# Side chains at the interface: a minibinder for a DUF982 protein

An arginine stands out on a helical face of the DUF982 domain-containing protein, offering a charged tip for hydrogen bonds and a long stem to pack against. Leucines and an alanine form a nonpolar patch beside it, with more charged residues nearby. This handful of residues is the site for an 80-residue minibinder.

Target sequence: MVKLDDGVFDPAVKVHSARAGQVQHIGSARKAAEWLLNEWPMKIDTAKARVARKACLEVLEGQRKAAAARKAFREAAEEAGILIDDDSRPPTGTVKRNR

Starting binder sequence: SLSEKLKSPLIKLRIIVSLMMGDGSSKDFFKKLKNTAEKLLNKIYKEIKKENLSEEEKKEIYKEVKKQIKKIEKEEKENN

Predicted structure:
């Protein structure tokens, strides 16, 4: 079993992998960092991508909870247009939604 | 695929170097990142010597490490 310092995401963040042409489940800060470094579709670095990389590092160093990296990675993935997550879709079946 | 014992420190190194590039890096922050990167480099070199890696695996790791060192050197020139 791998070491606990991978920073488990609960739940995993789903992203579209243009390289593989399929959905990837990013289940840890380590995997998120690999994705940010290897599979990032934007050539131009962004503030959200920097925040996500920093958060992943802090989790891997044992300095932050995995949830912080999960949130930052999800926001960066949404900005990059690869996020597949319920939060990126309009609610359905839910009445009385303000903005 | 790559050695699991080397993936974590390699990813940390790549993150550190990527943070040294771009906006928001103060000179003090840059120095702290550089010190951390050097510690990670030393750890990676030690792990390479400890592991029974194939020559191809070593070449892949060394190529990645060399790429990161070049980025650090480039950023040092831009901060001087």
């Amino acid at each position: 079993m791998v070491k606990l310092d991978d920073g488990v995401f609960d739940p995993a963040v789903k992203v579209h992998s243009a390289r593989a042409g399929q959905v990837q489940h990013i289940g840890s800060a380590r995997k998120a960092a690999e994705w940010l470094l290897n599979e990032w579709p934007m050539k131009i670095d962004t503030a959200k991508a920097r925040v996500a990389r920093k958060a992943c590092l802090e989790v891997l160093e044992g300095q932050r909870k995995a949830a912080a990296a999960r949130k930052a990675f999800r926001e960066a993935a949404e900005e990059a247009g690869i996020l597949i997550d319920d939060d990126s879709r309009p609610p359905t079946g839910t009445v009385k939604r303000n903005r | 695929s790559l050695s699991e014992k080397l993936k974590s420190p390699l990813i940390k190194l790549r993150i550190i170097v990527s943070l040294m590039m771009g906006d928001g890096s103060s000179k003090d922050f840059f120095k702290k990142l550089k010190n951390t990167a050097e510690k990670l480099l030393n750890k990676i070199y030690k792990e390479i010597k400890k592991e029974n890696l194939s020559e191809e695996e070593k070449k892949e790791i060394y190529k990645e490490v060399k790429k990161q060192i070049k980025k650090i050197e480039k950023e040092e020139k831009e901060n001087n």

Every structure and outcome here is computed rather than measured.

The starting binder meets the target through helix 1. Its S18 hydrogen-bonds to that arginine, target R53, while its I11, K12, R14, I15, I16 and L19 contact the surrounding surface. Each trial makes one change to the baseline, the best design so far.

## Trial 1: F29->Y

Binder F29, in helix 2, has no consistent contact with the target. Is the F29->Y variant predicted to bind more strongly?

Yes, it appears to. Y29 just brushes target K54. The added hydroxyl may suit this polar edge better than a bare ring, though so faint a contact explains little. Y29 joins the baseline.

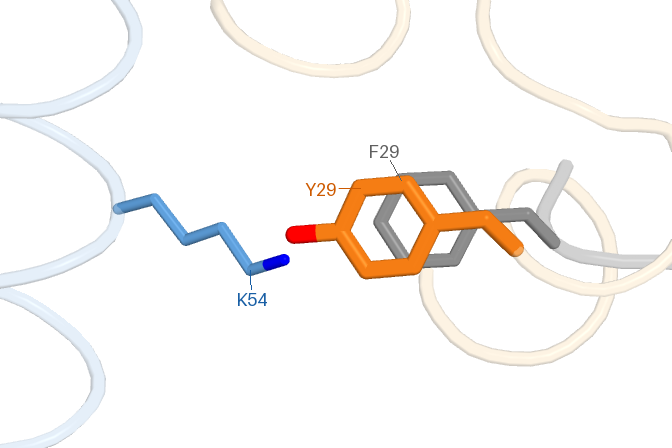
F29->Y near target K54, with the old side chain gray, the new one orange and the target residue blue. Throughout, dashed lines are the polar contacts of just the one model drawn; the discussion ignores those that don't recur across predictions.

## Trial 2: S18->Y

Binder S18 rests against target R53 and hydrogen-bonds to it through both backbone and side chain. Could S18->Y cost the binder some of its grip?

Yes, the predicted grip loosens greatly, and the variant has no reliable placement on the target. Tyrosine keeps a hydroxyl but carries it on a large ring, which probably cannot fit where serine does. S18 stays.

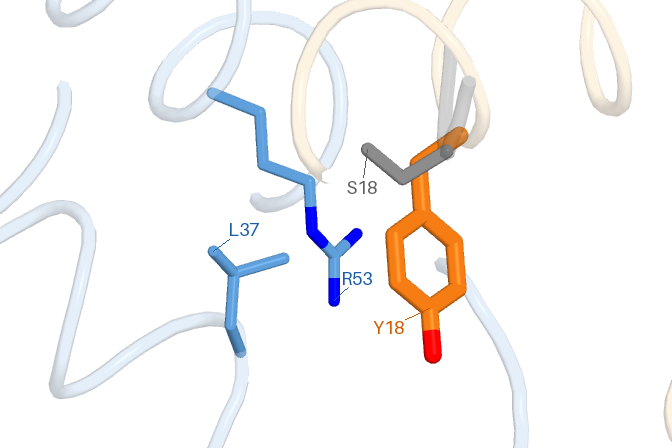
S18->Y beside target L37 and R53.

## Trial 3: L19->E

Binder L19, late in helix 1, lies against target R50 and K54, and its backbone hydrogen-bonds to R50. Is predicted binding worse or better with L19->E?

Much worse. E19 touches target R50 and forms a salt bridge with it, but loses the backbone bond and the K54 packing. Binder S18 also loses its backbone bond to target R53. A charge pair seems a poor substitute for leucine's fit against the nonpolar stems of these basic residues. L19 stays.

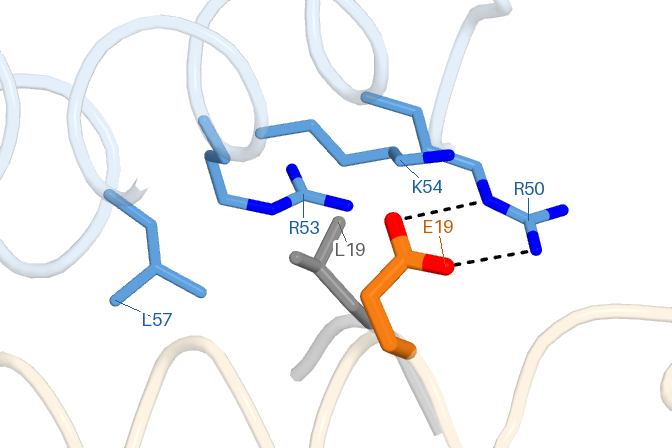
L19->E among target R50, R53, K54 and L57.

## Trial 4: L19->F

The binder's L19 sets a branched, nonpolar side chain against target R50 and K54. Is the aromatic L19->F variant predicted to bind more strongly?

No, it appears to bind far more weakly. No dependable bound arrangement emerges. Hydrophobicity alone seems insufficient, perhaps because a broad, rigid ring fits this space poorly. The baseline keeps leucine.

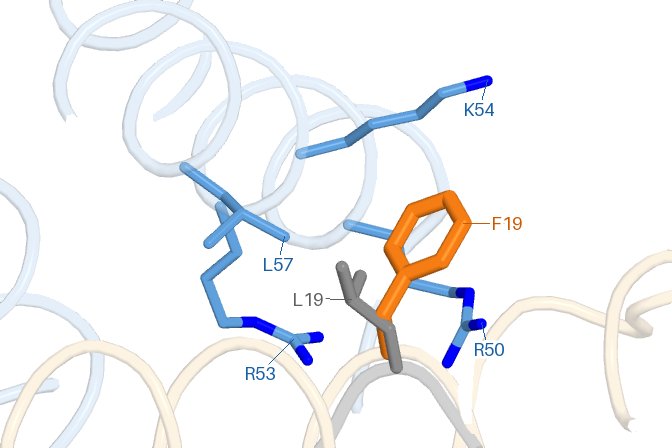
L19->F laid onto the baseline's pose, with target R50, R53, K54 and L57.

## Trial 5: I16->E

Binder I16, in helix 1, leans on target L57. Could I16->E cost the binder some of its grip?

Yes, the modelled grip loosens. E16 gives up that packing and sits near target E61, so repulsion between the two acids is a likely contributor. Packing by binder I11 and I15 also changes. The glutamate is not kept.

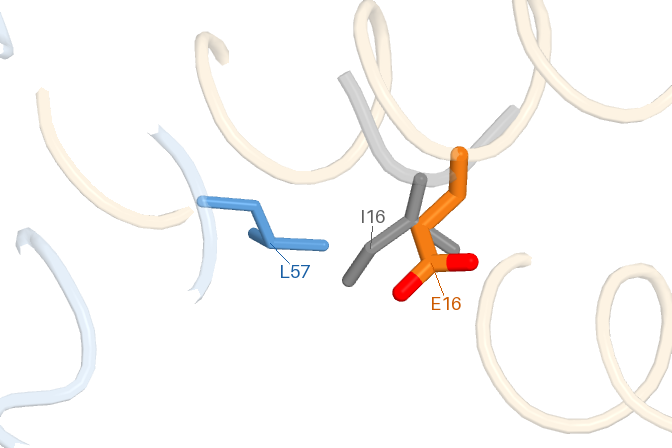
I16->E next to target L57.

## Trial 6: S18->E

The short side chain of binder S18 hydrogen-bonds to the positively charged target R53. Is predicted binding worse or better with S18->E?

Far worse. The binder cannot be placed with confidence. Glutamate can pair with arginine in principle, but it is probably too long for the close approach that serine makes. S18 remains.

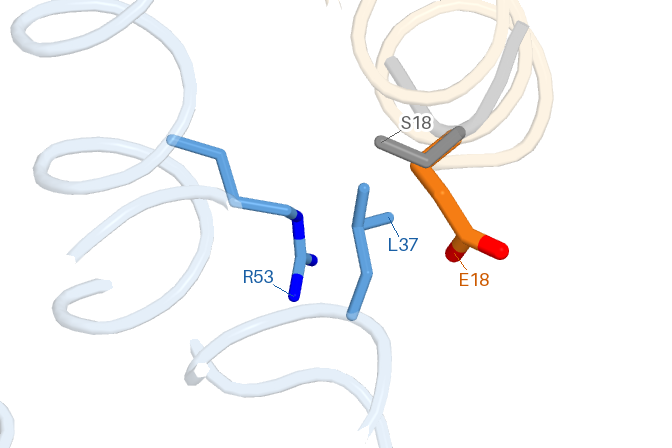
S18->E with target L37 and R53.

## Trial 7: I15->L

Binder I15, in helix 1, sits at the center of the interface against target A33, R53 and L57. Is the I15->L variant predicted to bind more strongly?

Yes, it appears to bind more strongly. L15 keeps those partners and also reaches target L37 and C56, although binder I11 loses its packing against L37. Leucine has the same atoms as isoleucine but branches farther from the backbone, which probably fills this nonpolar patch more fully. L15 joins Y29 in the baseline.

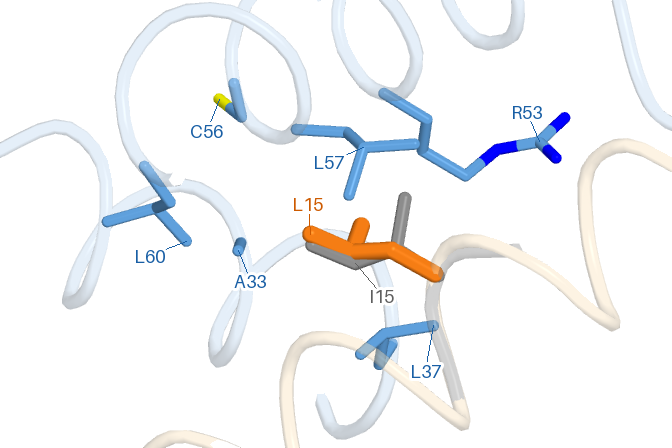
I15->L among target A33, L37, R53, C56, L57 and L60.

## Trial 8: T36->Y

Binder T36, in helix 2, only grazes target E61. Could T36->Y cost the binder some of its grip?

No, the predicted grip stays about as before. Y36 lies against target E61 and hydrogen-bonds to it. At the rim of an interface, such a bond may simply replace one with water, for little net gain. The baseline keeps T36.

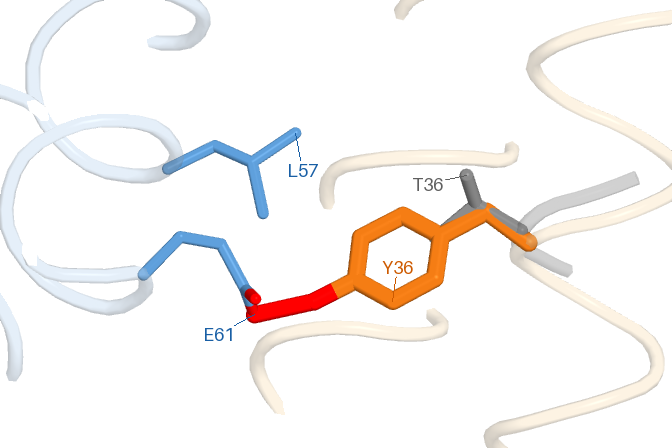
T36->Y near target L57 and E61.

## Trial 9: I11->R

In the baseline, binder I11 in helix 1 makes only light contact with target A33, E34, L37 and L60. Is computed binding worse or better with I11->R?

Much worse. The variant yields no trustworthy complex. Although target E34 offers an opposite charge, the other neighbors are nonpolar and may not accommodate a long, charged side chain. I11 stays.

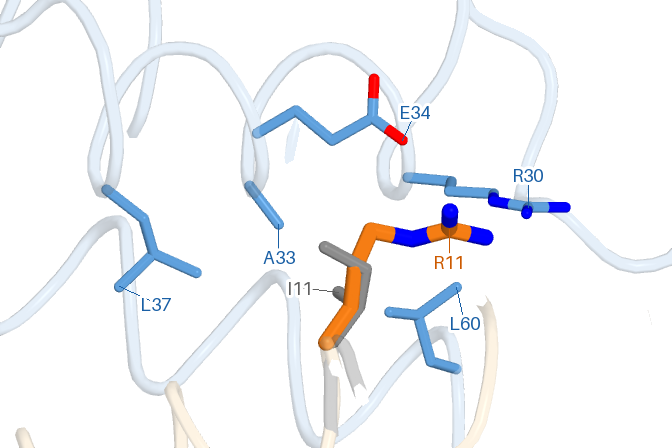
I11->R laid onto the baseline's pose, with target R30, A33, E34, L37 and L60.

## Trial 10: L19->Q

Binder L19 now nestles against target R50, R53 and K54, with its backbone still bonded to R50. Is the L19->Q variant predicted to bind more strongly?

No, it appears to bind much more weakly. Q19 retains only the contact with target K54, and the backbone bonds from binder S18 to target R53 and from binder M21 to target R50 disappear. Even an uncharged polar group here seems to unsettle the neighboring backbone. L19 is retained.

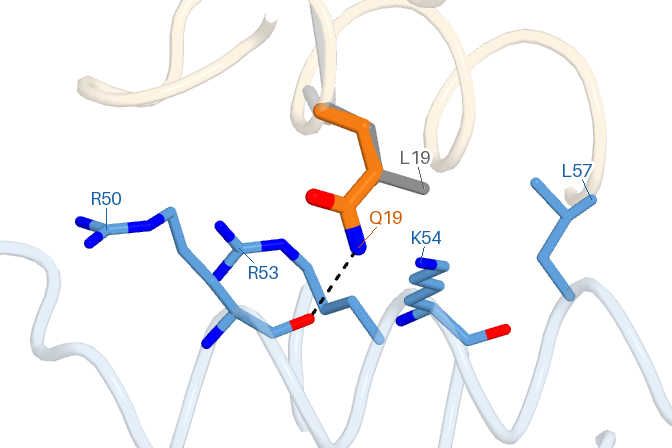
L19->Q beside target R50, R53, K54 and L57.

## Trial 11: L19->A

The side chain of binder L19 reaches across target R50, R53 and K54. Could trimming it with L19->A cost the binder some of its grip?

Yes, the expected grip loosens sharply, leaving the binder's position uncertain. Alanine is nonpolar and favors helices, so the likely problem is the missing bulk. The baseline is unchanged.

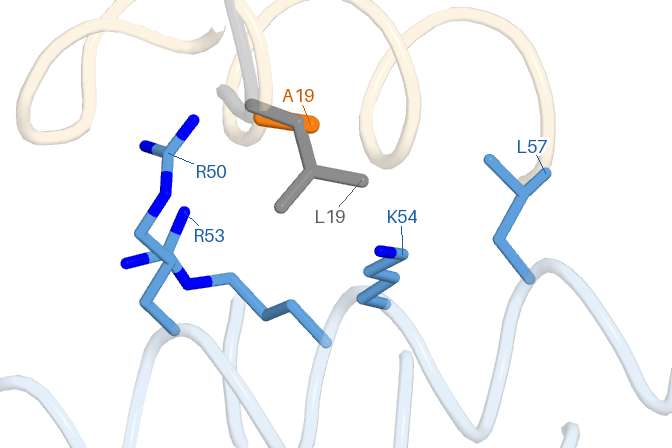
L19->A laid onto the baseline's pose, with target R50, R53, K54 and L57.

## Trial 12: S18->F

Binder S18 still holds target R53 through packing and hydrogen bonds. Is predicted binding worse or better with S18->F?

Far worse. F18 presses against target L37 and R53, but the hydrogen bonds to R53 vanish and the binder shifts. Binder L19 and M21 lose their backbone bonds to target R50 as well. The ring probably makes room for itself at its neighbors' expense. S18 stays.

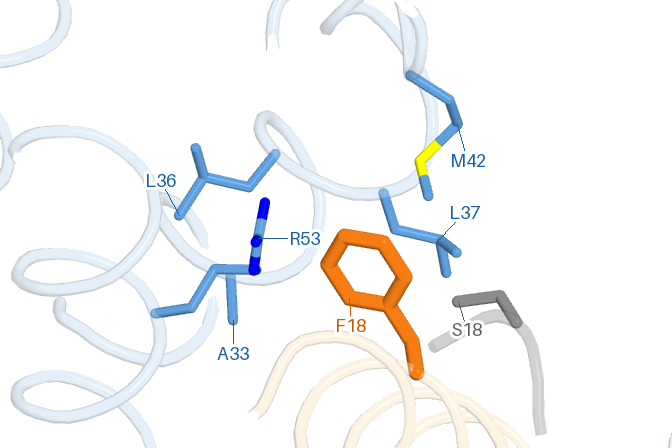
S18->F with the old binder laid onto the new pose, showing target A33, L36, L37, M42 and R53.

## Trial 13: L19->S

Binder L19 presents a hydrocarbon surface to target R50, R53 and K54. Is the L19->S variant, with its small hydroxyl side chain, predicted to bind more strongly?

No, it appears to bind far more weakly, and no convincing bound pose is found. Serine presumably lacks both the reach and the nonpolar surface of leucine. L19 remains.

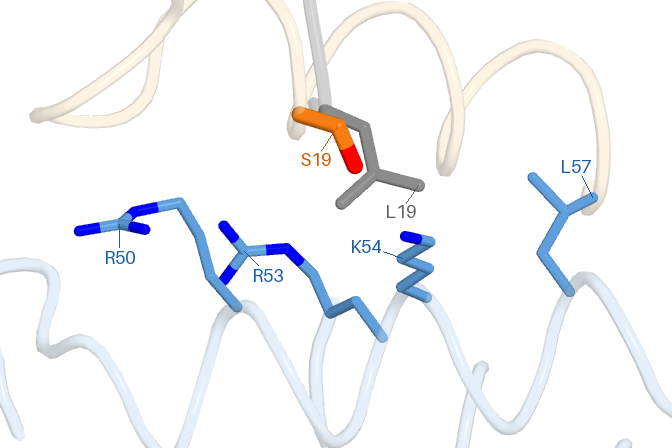
L19->S with target R50, R53, K54 and L57.

## Trial 14: L33->F

Binder L33, in helix 2, makes no lasting contact with the target. Could L33->F cost the binder some of its grip?

Yes, the computed grip loosens. F33 makes no lasting contact either, so the contacts do not explain the result. The larger ring might disturb how the binder's own helices fit together. L33 stays.

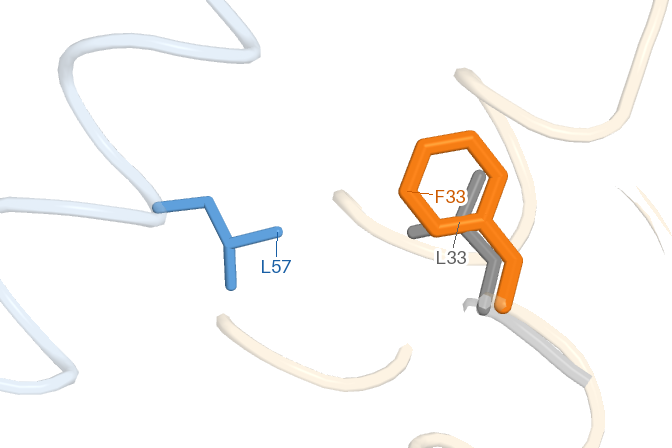
L33->F shown with target L57.

## Trial 15: L19->D

The target residues that binder L19 touches, R50, R53 and K54, are all positively charged. Is modelled binding worse or better with the acidic L19->D?

Much worse. D19 keeps only its packing against target K54, and binder S18 and M21 lose their backbone bonds to the target. A new salt bridge between binder K12 and target E61 does not make up the difference. Nonpolar fit again seems to count for more than opposite charge. The baseline keeps L19.

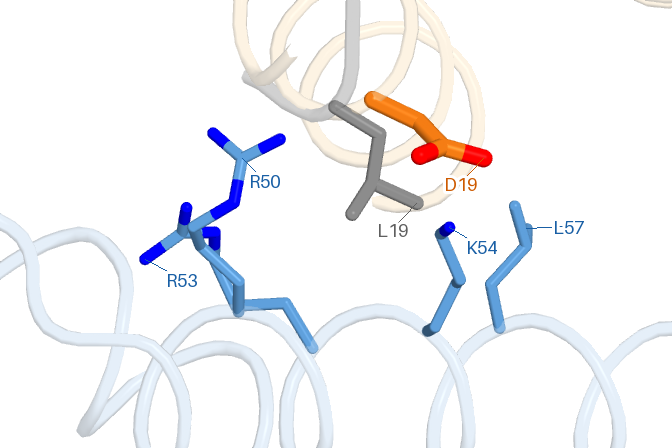
L19->D among target R50, R53, K54 and L57.

## Trial 16: I16->T

Binder I16 still rests on target L57. Is the I16->T variant predicted to bind more strongly?

Yes, it appears to. T16 only skims target L57, so added contact is not the explanation. A smaller, neutral side chain may let the helix settle more comfortably, without the repulsion from target E61 that glutamate probably meets. T16 enters the baseline.

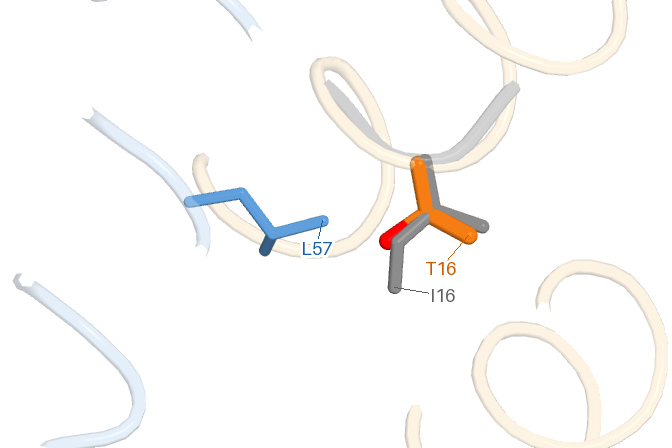
I16->T next to target L57.

## Trial 17: L15->E

Binder L15 is tucked among target A33, L37, R53, C56 and L57. Could L15->E cost the binder some of its grip?

Yes, the predicted grip loosens greatly, and the binder has no well-defined place on the target. Burying a carboxylate in this largely nonpolar patch probably costs more than pairing with target R53 could repay. L15 stays.

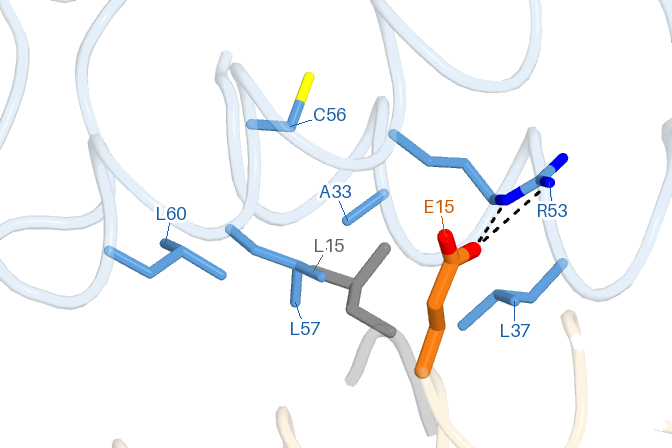
L15->E among target A33, L37, R53, C56, L57 and L60.

## The resulting design

The best design carries F29->Y, I15->L and I16->T. It is predicted to bind far better than the start, and its interface is modelled with confidence.

Final binder sequence: SLSEKLKSPLIKLRLTVSLMMGDGSSKDYFKKLKNTAEKLLNKIYKEIKKENLSEEEKKEIYKEVKKQIKKIEKEEKENN

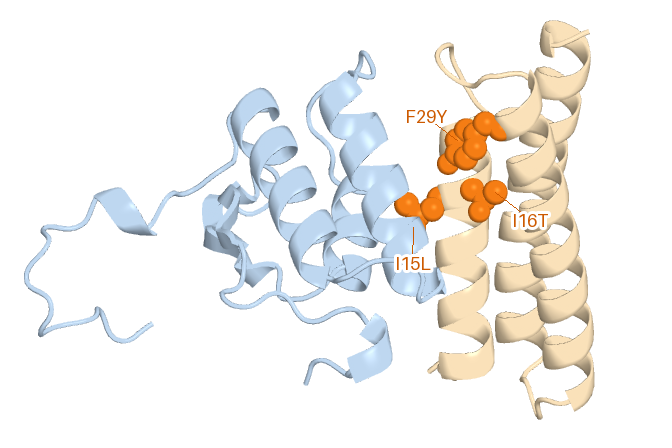
The whole final complex, with the target pale blue, the binder pale orange and the side chains that differ from the start as orange spheres.

## What this target wants from a binder

The predictions favor an interface carried by binder positions 15, 18 and 19 on helix 1. At 15, leucine covers the target's nonpolar patch and outperforms isoleucine, while glutamate fares very badly. At 18, small serine hydrogen-bonds to target R53, and the larger tyrosine, phenylalanine and glutamate all do far worse. At 19, leucine fits against target R50, R53, K54 and L57, and none of the smaller, aromatic, polar or acidic replacements tried comes close.

Around this core, the predictions prefer isoleucine to arginine at binder position 11, and small, neutral threonine to isoleucine or glutamate at 16. In helix 2 they favor tyrosine at 29, which ends up against target K54, and leucine over phenylalanine at 33. Tyrosine at 36 adds contact without a clear benefit.

Other contacts in the final model go untested. Binder K12 hydrogen-bonds to the backbone of target L60, binder R14 to target N38, and the binder's loop residues M21 and S25 to target R50. Binder E4 pairs with target R30 but also lies near the like charge of target D6.

Above all, the predictions argue against answering the target's basic residues with acids at binder positions 15, 18 or 19, and against aromatic rings at 18 or 19. They favor closely fitting leucines flanking a small serine, with the binder's backbone bonds to target R50 and R53 intact.